Mutations in a minibinder against a Haloferacaceae Roadblock/LAMTOR2 domain protein

Target, a Roadblock/LAMTOR2 domain-containing protein: MNSANWPGPDRGVVLQSLGDAVEGSLDLVAVYGATSFDLFHVGDELSDSFDDREDLVRRLTSLAEETRRDFVRHGLFSGLRPTHERVEYKSREVDGRKLLQVYCGGRGMLLFVSPDEPEEQLVRTAMGLLGV

Starting binder: MTIRETIYLATQSRAIALEFAIAYAKSFIEEAEDPYKAIIYFDPDENQFVVEFYKEGESEPDLIVDIRMR

This is the structural model for those sequences.
């Protein structure tokens, strides 16, 4: 099986597709798995809210650790079930932003968007970018 | 301060959603450094299970998790 040679989603394609799908702002995009967290985008408003780069890095590291732990927890549950009965995504409001954690196979996507962002199309777009 | 989050679960089975809610609560309590209790109930208006996590001695939950069927 040649899935090991499959490149991950192209960063430019991911950001363009999500940018086209989002109605409000796209403040953060990351792709993650059980052992990885790849930051694709940090919006200017989010970046400007930190006093310095060290504080930003610390906050993103904490987010990455929480995200990986959550992914492992839900992955274990989904692995014991048929693939159609799985966690699709989690939604939470954090500091005036909506945090979406999208699960798709061996990877996931973390998005910060406006708190009133419609979720269905955006989540479907994110799952499509990861499902191939 | 109470954190609230919603997990969207791909199932129409109430039994499977309850199994998830119980598994989630167990995992949270086992991982927590502090003693917690979990209260699980069904919310028919939102068609979801709700899990509330209370730290020992507290009257307000630290975390509420909605487990919504889709």
């Amino acid at each position: 099986m040649n899935s090991a040679n499959w490149p991950g989603p192209d960063r430019g394609v991911v950001l363009q597709s999500l940018g086209d799908a989002v109605e409000g702002s796209l403040d953060l995009v990351a792709v993650y798995g059980a052992t990885s967290f790849d930051l694709f985008h940090v919006g200017d408003e989010l970046s400007d809210s930190f006093d310095d780069r060290e504080d930003l890095v610390r906050r993103l590291t904490s987010l990455a650790e929480e995200t990986r732990r959550d992914f492992v927890r839900h992955g274990l549950f989904s692995g014991l079930r048929p693939t159609h009965e799985r966690v699709e995504y989690k939604s939470r409001e954090v500091d005036g932003r909506k945090l979406l954690q999208v699960y798709c196979g061996g990877r996931g996507m973390l998005l910060f968007v406006s708190p009133d962002e419609p979720e269905e199309q955006l989540v479907r777009t994110a799952m499509g970018l990861l499902g191939v | 301060m109470t954190i609230r989050e919603t997990i969207y679960l791909a199932t129409q089975s109430r039994a499977i959603a309850l199994e998830f809610a119980i598994a989630y609560a167990k995992s949270f309590i086992e991982e927590a450094e502090d003693p917690y209790k979990a209260i699980i109930y069904f919310d028919p208006d939102e068609n979801q299970f709700v899990v509330e996590f209370y730290k020992e001695g507290e009257s307000e939950p630290d975390l509420i998790v909605d487990i919504r069927m889709r």

The site combines an exposed target strand, Glu88 to Glu93, the loop before it, and a helical surface carrying Arg73 and Phe77. The binder's first strand pairs with the target strand through backbone hydrogen bonds, while its first helix lies against Arg73, Phe77 and Val87. The binder ends at Arg70, so higher residue numbers belong to the target, and every mutation is in the binder. All structures and binding changes come from a computer model's assessment of each variant's interface, not from measurement. Each step modifies the current lead, the best design so far, and is compared with it.

Step 1 introduces p.Leu9Met, and predicted binding is essentially unchanged. Leu9, in the first strand, rests on target Val87. The longer methionine also reaches Phe77, but binder Tyr24 loses its contact with His74, and the two effects may cancel. The starting design remains the current lead.

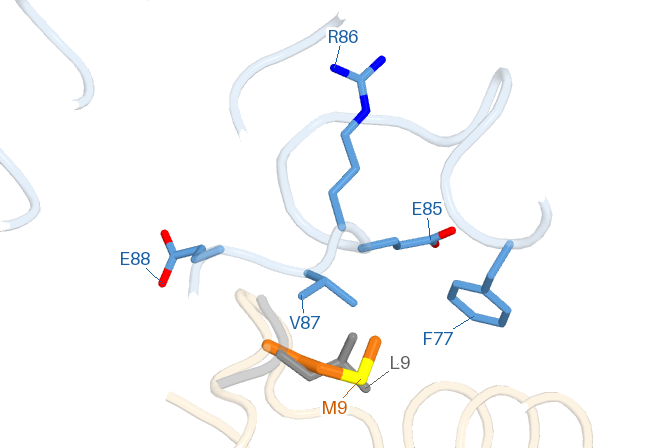
Mutation p.Leu9Met near target Phe77 and Val87, with the old side chain gray, the new one orange and target residues blue. In every panel, a dashed line is a polar contact in that particular model; only those that persist from model to model count as bonds in the text.

Step 2 combines p.Arg4Trp and p.Phe20Glu, which together are expected to reduce affinity sharply. Arg4, in the first strand, only grazes target Arg92 and Glu93, whereas the helix residue Phe20 covers Phe77 and Val87. The variant has no reliable modelled placement. A carboxylate plausibly suits that nonpolar patch poorly, but the tryptophan could also be responsible.

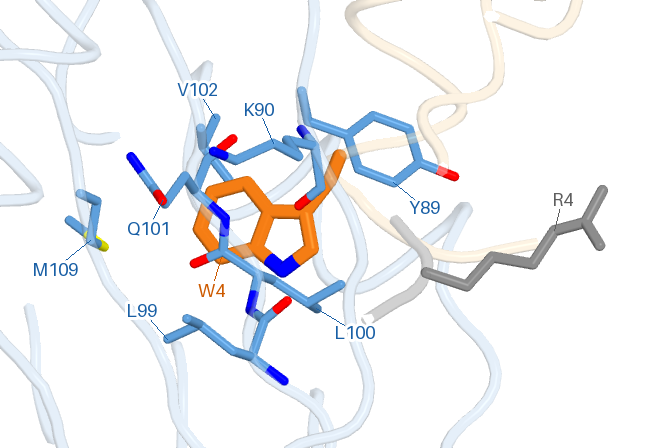
Mutation p.Arg4Trp, laid onto the earlier design's pose, with target residues including Tyr89, Lys90 and Leu99.

In step 3, p.Arg70Ile comes out behind in the prediction. The binder's terminal arginine forms a salt bridge with target Glu88 and leans on Tyr89. Isoleucine still touches Glu88 but cannot pair with its charge, which probably accounts for the loss.

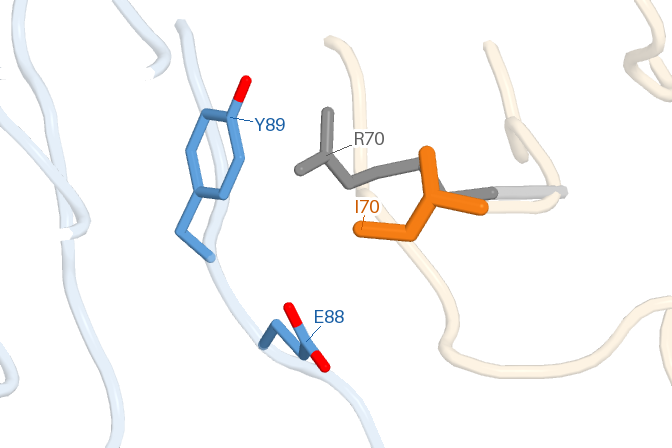
Mutation p.Arg70Ile beside target Glu88 and Tyr89.

Step 4 makes p.Ile7Val, p.Tyr8Lys and p.Leu9Val, and predicted binding is weaker. In the current lead, these strand residues sit against target Val87, Tyr89 and Lys90, and the Tyr8 backbone hydrogen-bonds to Glu88 and Tyr89. The model cannot place the variant with confidence. Shorter side chains and a missing ring may loosen the packing, although no single mutation can be blamed.

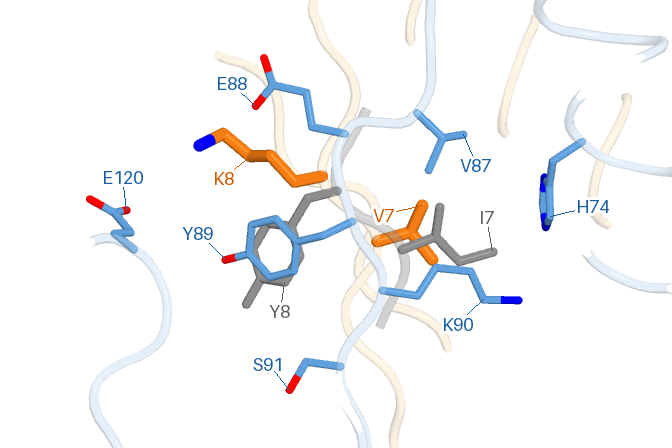
Mutations p.Tyr8Lys and p.Ile7Val near the target stretch from Val87 to Ser91.

Step 5 brings together p.Tyr8His, p.Leu9Met and p.Glu31Asp, and is expected to enhance affinity. His8 preserves the backbone pairing and the contact with target Tyr89, and adds hydrogen bonds to Tyr89 and Ser91. Met9 only brushes the surface around Val87, while Asp31, in the helix, retains the salt bridge to Arg73. Because methionine alone was neutral, the new hydrogen bonds are a plausible source of the gain, though histidine is not tested separately. All three mutations enter the current lead.

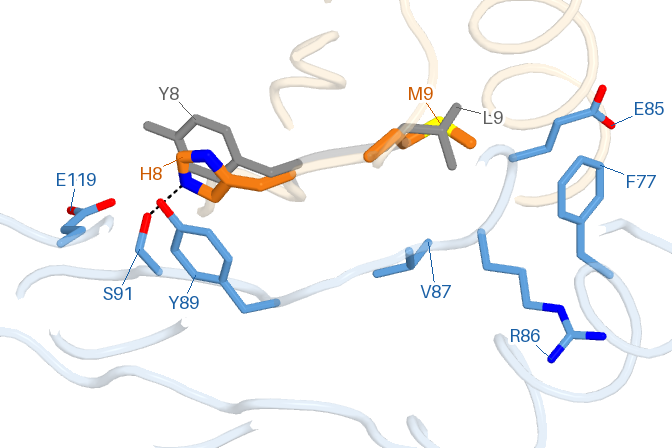
Mutations p.Tyr8His and p.Leu9Met with target residues including Phe77, Val87, Tyr89 and Ser91.

With p.Glu5Phe and p.Arg70Ile in step 6, predicted binding is much weaker. Glu5, in the first strand, forms salt bridges with target Lys90 and Arg92, and phenylalanine lies against both without balancing their charge. Ile70 gives up the bridge to Glu88, and binder Ile7 slips off Lys90. New contacts from binder His8 and Thr11 apparently cannot offset the lost charge pairing.

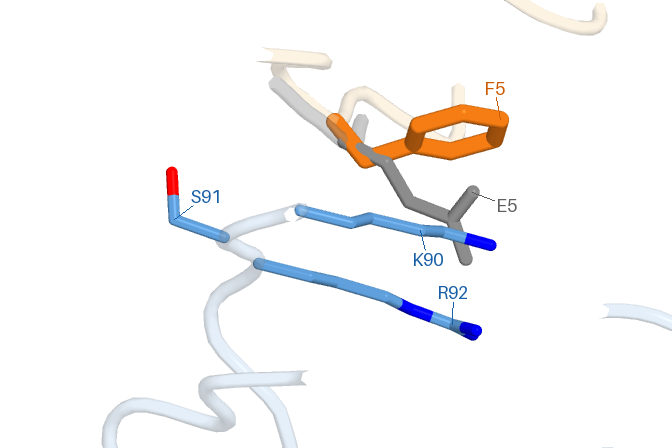
Mutation p.Glu5Phe facing target Lys90, Ser91 and Arg92.

In step 7, the pair p.Phe20Ala and p.Ile67Val comes out ahead in the prediction. Alanine keeps the contact with target Phe77 but no longer reaches Val87. Position 67, in the binder's fourth strand, has no consistent target contact before or after. A smaller residue at 20 may let the helix settle closer, but the contacts do not establish this or exclude a role for Val67. Both mutations are carried forward.

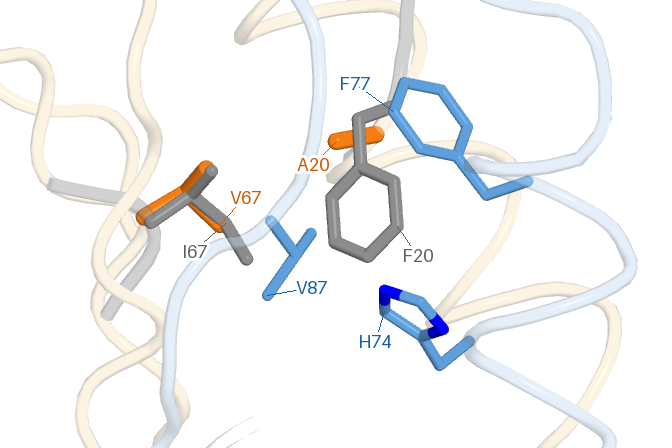
Mutations p.Phe20Ala and p.Ile67Val, with target His74, Phe77 and Val87.

Step 8 tests p.Glu5Ile, which is expected to reduce affinity greatly. Isoleucine still lies against target Lys90 and Arg92, but both salt bridges disappear. Farther away, binder Met9 and Ala20 lose Phe77, and Tyr24 loses Arg73. The acid therefore seems to help hold the whole binder in position, which nonpolar contact alone does not achieve.

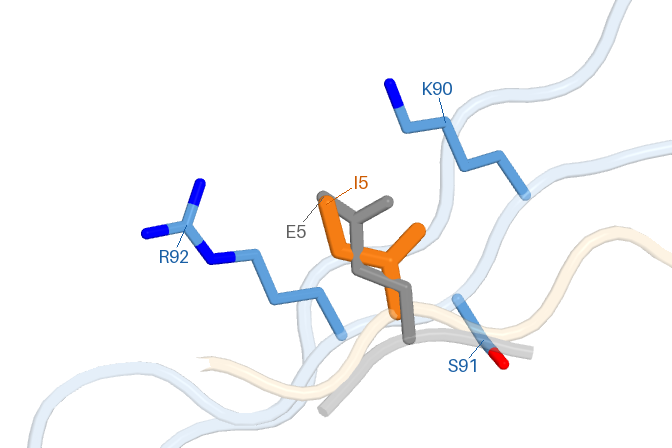
Mutation p.Glu5Ile next to target Lys90, Ser91 and Arg92.

Step 9 introduces p.Phe28Ile, and predicted binding is much stronger. Phe28, in the first helix, has no persistent contact with the target, whereas isoleucine packs against Arg73. That arginine is already engaged by binder Ser27 and Asp31, and a compact nonpolar neighbour may support its aliphatic stem. This variant becomes the current lead.

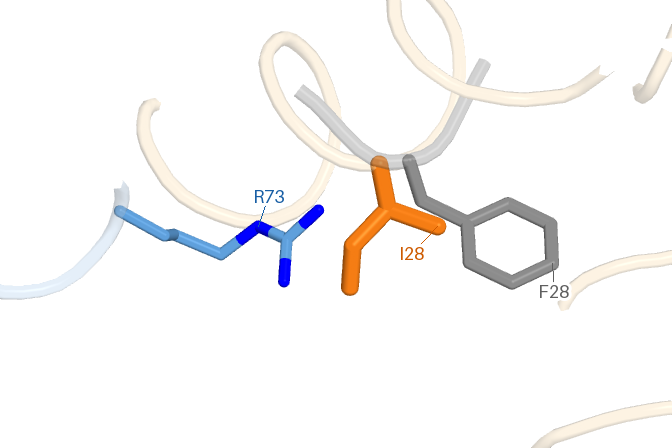
Mutation p.Phe28Ile beside target Arg73.

In step 10, p.Ala20Val comes out far behind in the prediction. Valine touches target Phe77 as alanine does, but binder Met9 loses Phe77 and Tyr24 loses Val87. Binder Glu5 gains a salt bridge to Arg92 without rescuing the result. Since phenylalanine was accommodated here earlier, size alone is an incomplete explanation. Valine branches close to the backbone, which suits helices poorly and may displace its neighbours.

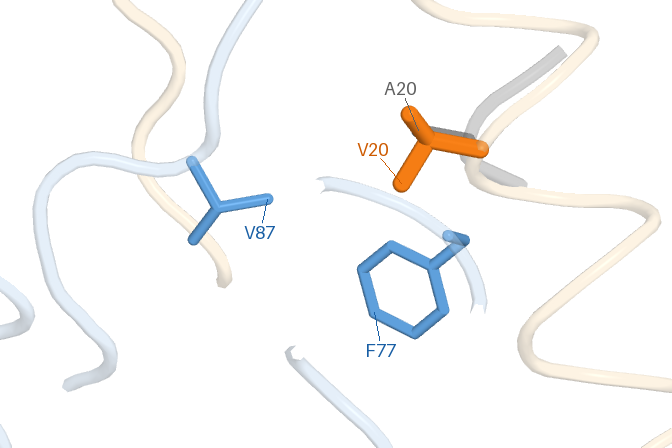
Mutation p.Ala20Val with target Phe77 and Val87.

The p.Thr11Ser mutation of step 11 is expected to reduce affinity markedly. Thr11, in the loop after the first strand, makes a backbone hydrogen bond with target His84. With serine, that bond is gone and the residue merely skims His84 and Glu85. Threonine's extra methyl group may restrain the loop in a shape suited to the bond.

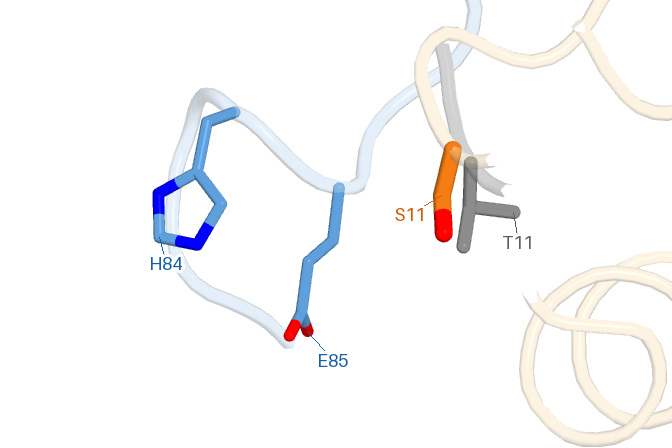
Mutation p.Thr11Ser near target His84 and Glu85.

For p.Arg70Thr in step 12, predicted binding is far weaker. Threonine is short and uncharged, so the salt bridge with target Glu88 gives way to a glancing contact. As a polar replacement fares poorly, like the nonpolar isoleucine, arginine's charge and reach appear to be what matter.

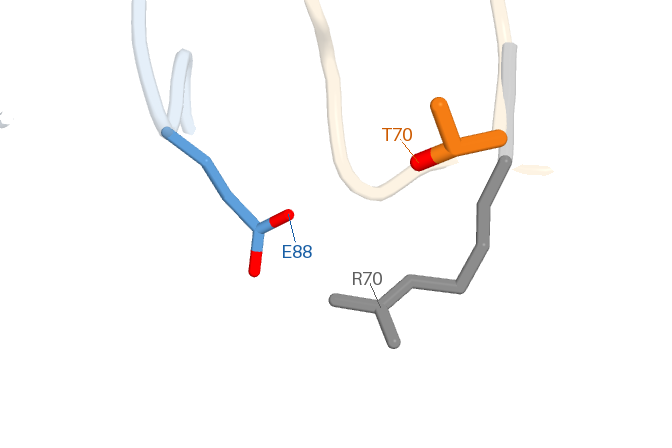
Mutation p.Arg70Thr opposite target Glu88.

Step 13 combines p.Glu19Ile, p.Ala20Leu and p.Ala23Leu in the first helix, and comes out well behind in the prediction. Ile19 forfeits the salt bridge with target Arg81, Leu20 contacts Val87 instead of Phe77, and Leu23 stays on Phe77. Binder Thr11 also loses its bond to His84, and Tyr24 leaves Val87. The added bulk may shift the helix, but its effect cannot be separated from that of the lost charge.

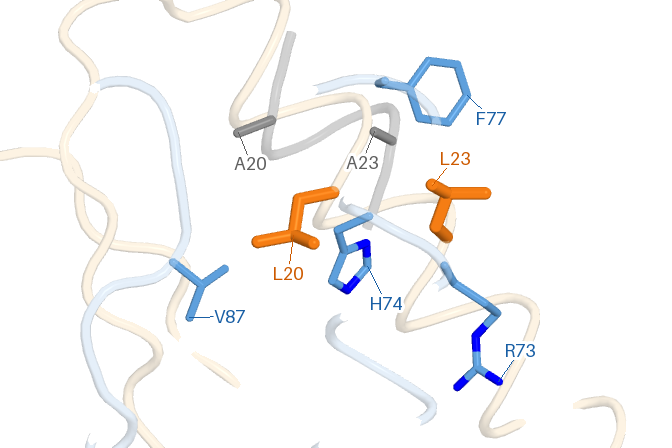
Mutations p.Ala20Leu and p.Ala23Leu with target Arg73, His74, Phe77 and Val87.

Step 14 applies p.Ile3Ala, p.Arg4Leu and p.Glu5Asp, a set expected to reduce affinity substantially. Position 3 loses its faint contact with target Arg92, and position 4 remains marginal. Asp5 keeps the negative charge but forms its salt bridge with Arg92 instead of Lys90. Glutamate's reach to Lys90 may be important, although the other two mutations could contribute.

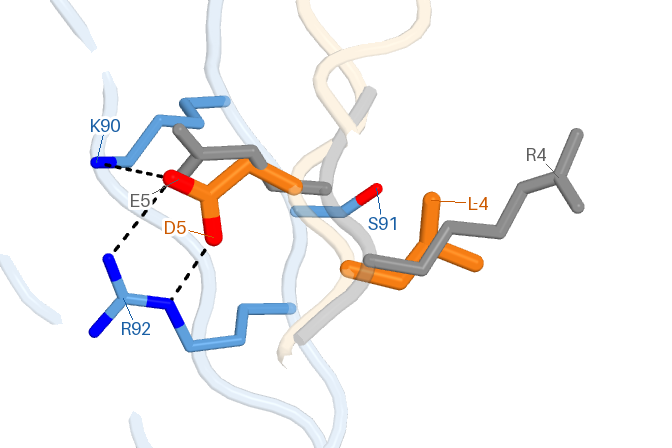
Mutations p.Glu5Asp and p.Arg4Leu along target Lys90, Ser91 and Arg92.

Step 15 tests p.Arg4Trp alone, and predicted binding is much weaker. Both side chains make only fleeting contact around target Arg92 and Glu93, so the contacts do not explain the drop. The result does suggest that the tryptophan could have contributed to the loss in step 2.

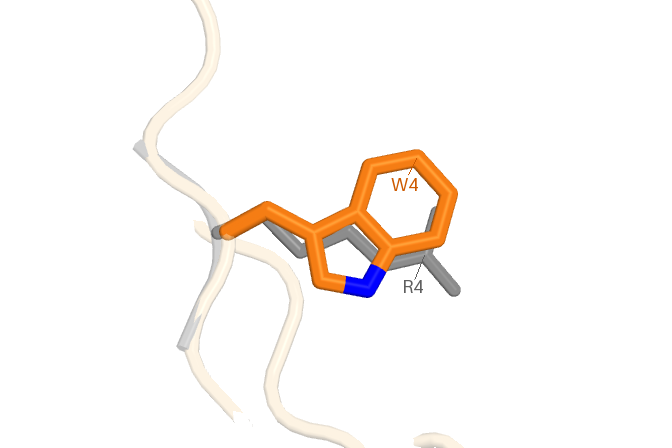
Mutation p.Arg4Trp, with no target residue close enough to be drawn.

In step 16, p.His8Leu, p.Ala10Gly and p.Tyr24Phe together come out far behind in the prediction. Leu8 maintains the backbone pairing but loses the other hydrogen bonds to target Tyr89 and Ser91, as well as contact with Lys90. Gly10, in the loop, keeps its backbone bond to Arg86 but has no side chain to rest on His84 and Glu88. Phe24 stays on Phe77 and Val87 while exchanging Arg73 for His74. Any of these changes may matter, and preserved backbone bonds appear insufficient.

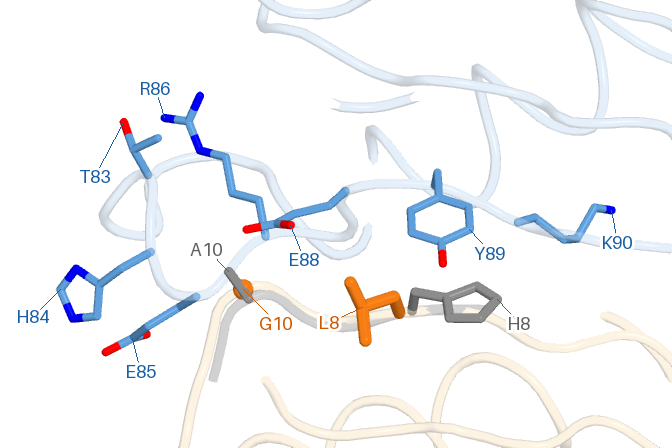
Mutations p.His8Leu and p.Ala10Gly with target residues including His84, Arg86, Glu88 and Tyr89.

Step 17 pairs p.Met9Ser with p.Tyr24Arg, and is expected to reduce affinity severely. Met9 and Tyr24 both cover target Phe77 and Val87, and Tyr24 also meets Arg73. No dependable binding arrangement emerges for the variant. Serine probably leaves the nonpolar patch uncovered, while arginine would bring a positive charge near Arg73, but their separate effects are unknown.

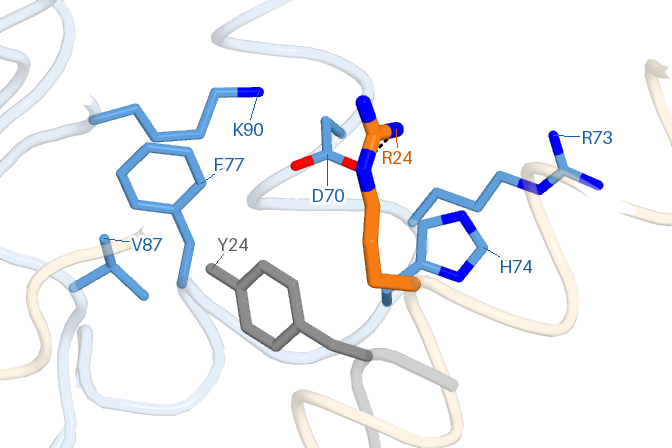
Mutation p.Tyr24Arg with target residues including Arg73, His74, Phe77 and Val87.

The best design overall is that of step 9, which carries p.Tyr8His, p.Leu9Met, p.Phe20Ala, p.Phe28Ile, p.Glu31Asp and p.Ile67Val. Its interface is modelled with confidence, and its predicted binding is much stronger than that of the starting design.

Final binder: MTIRETIHMATQSRAIALEAAIAYAKSIIEDAEDPYKAIIYFDPDENQFVVEFYKEGESEPDLIVDVRMR

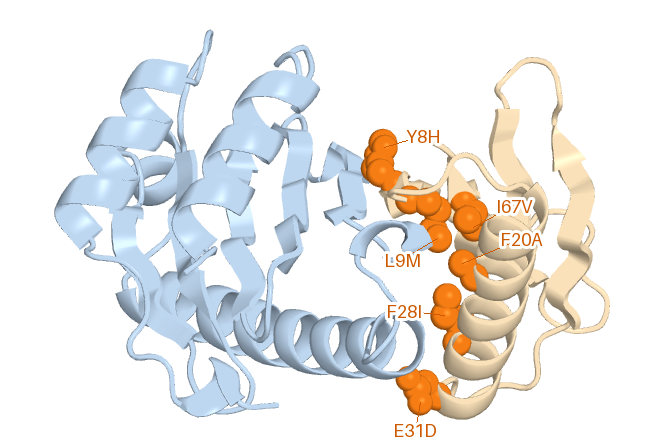
The final complex, with the target pale blue, the binder pale orange and side chains that differ from the start as orange spheres.

For this target, the predictions favor a binder whose backbone pairs with the stretch from His84 to Ser91, using positions 6, 8, 10 and 11. The preferred design has a hydrogen-bonding histidine at 8, alanine at 10 and threonine at 11. Complementary charges surround this pairing: binder Glu5 meets Lys90, Arg70 meets Glu88, Glu19 meets Arg81 and Asp31 meets Arg73. The evidence is most direct at 5 and 70, where single mutations remove the charge and weaken predicted binding.

The patch at target Phe77 and Val87 is best covered by binder Ile7, Met9 and Tyr24, with small alanines at 20 and 23. Beside target Arg73, isoleucine at 28 is strongly favored over phenylalanine. The predictions argue against uncharged residues at 5 or 70, valine at 20, serine at 11 and tryptophan at 4. Less certainly, because the evidence comes from combined mutations, they also discourage placing charged or small polar side chains over the nonpolar patch.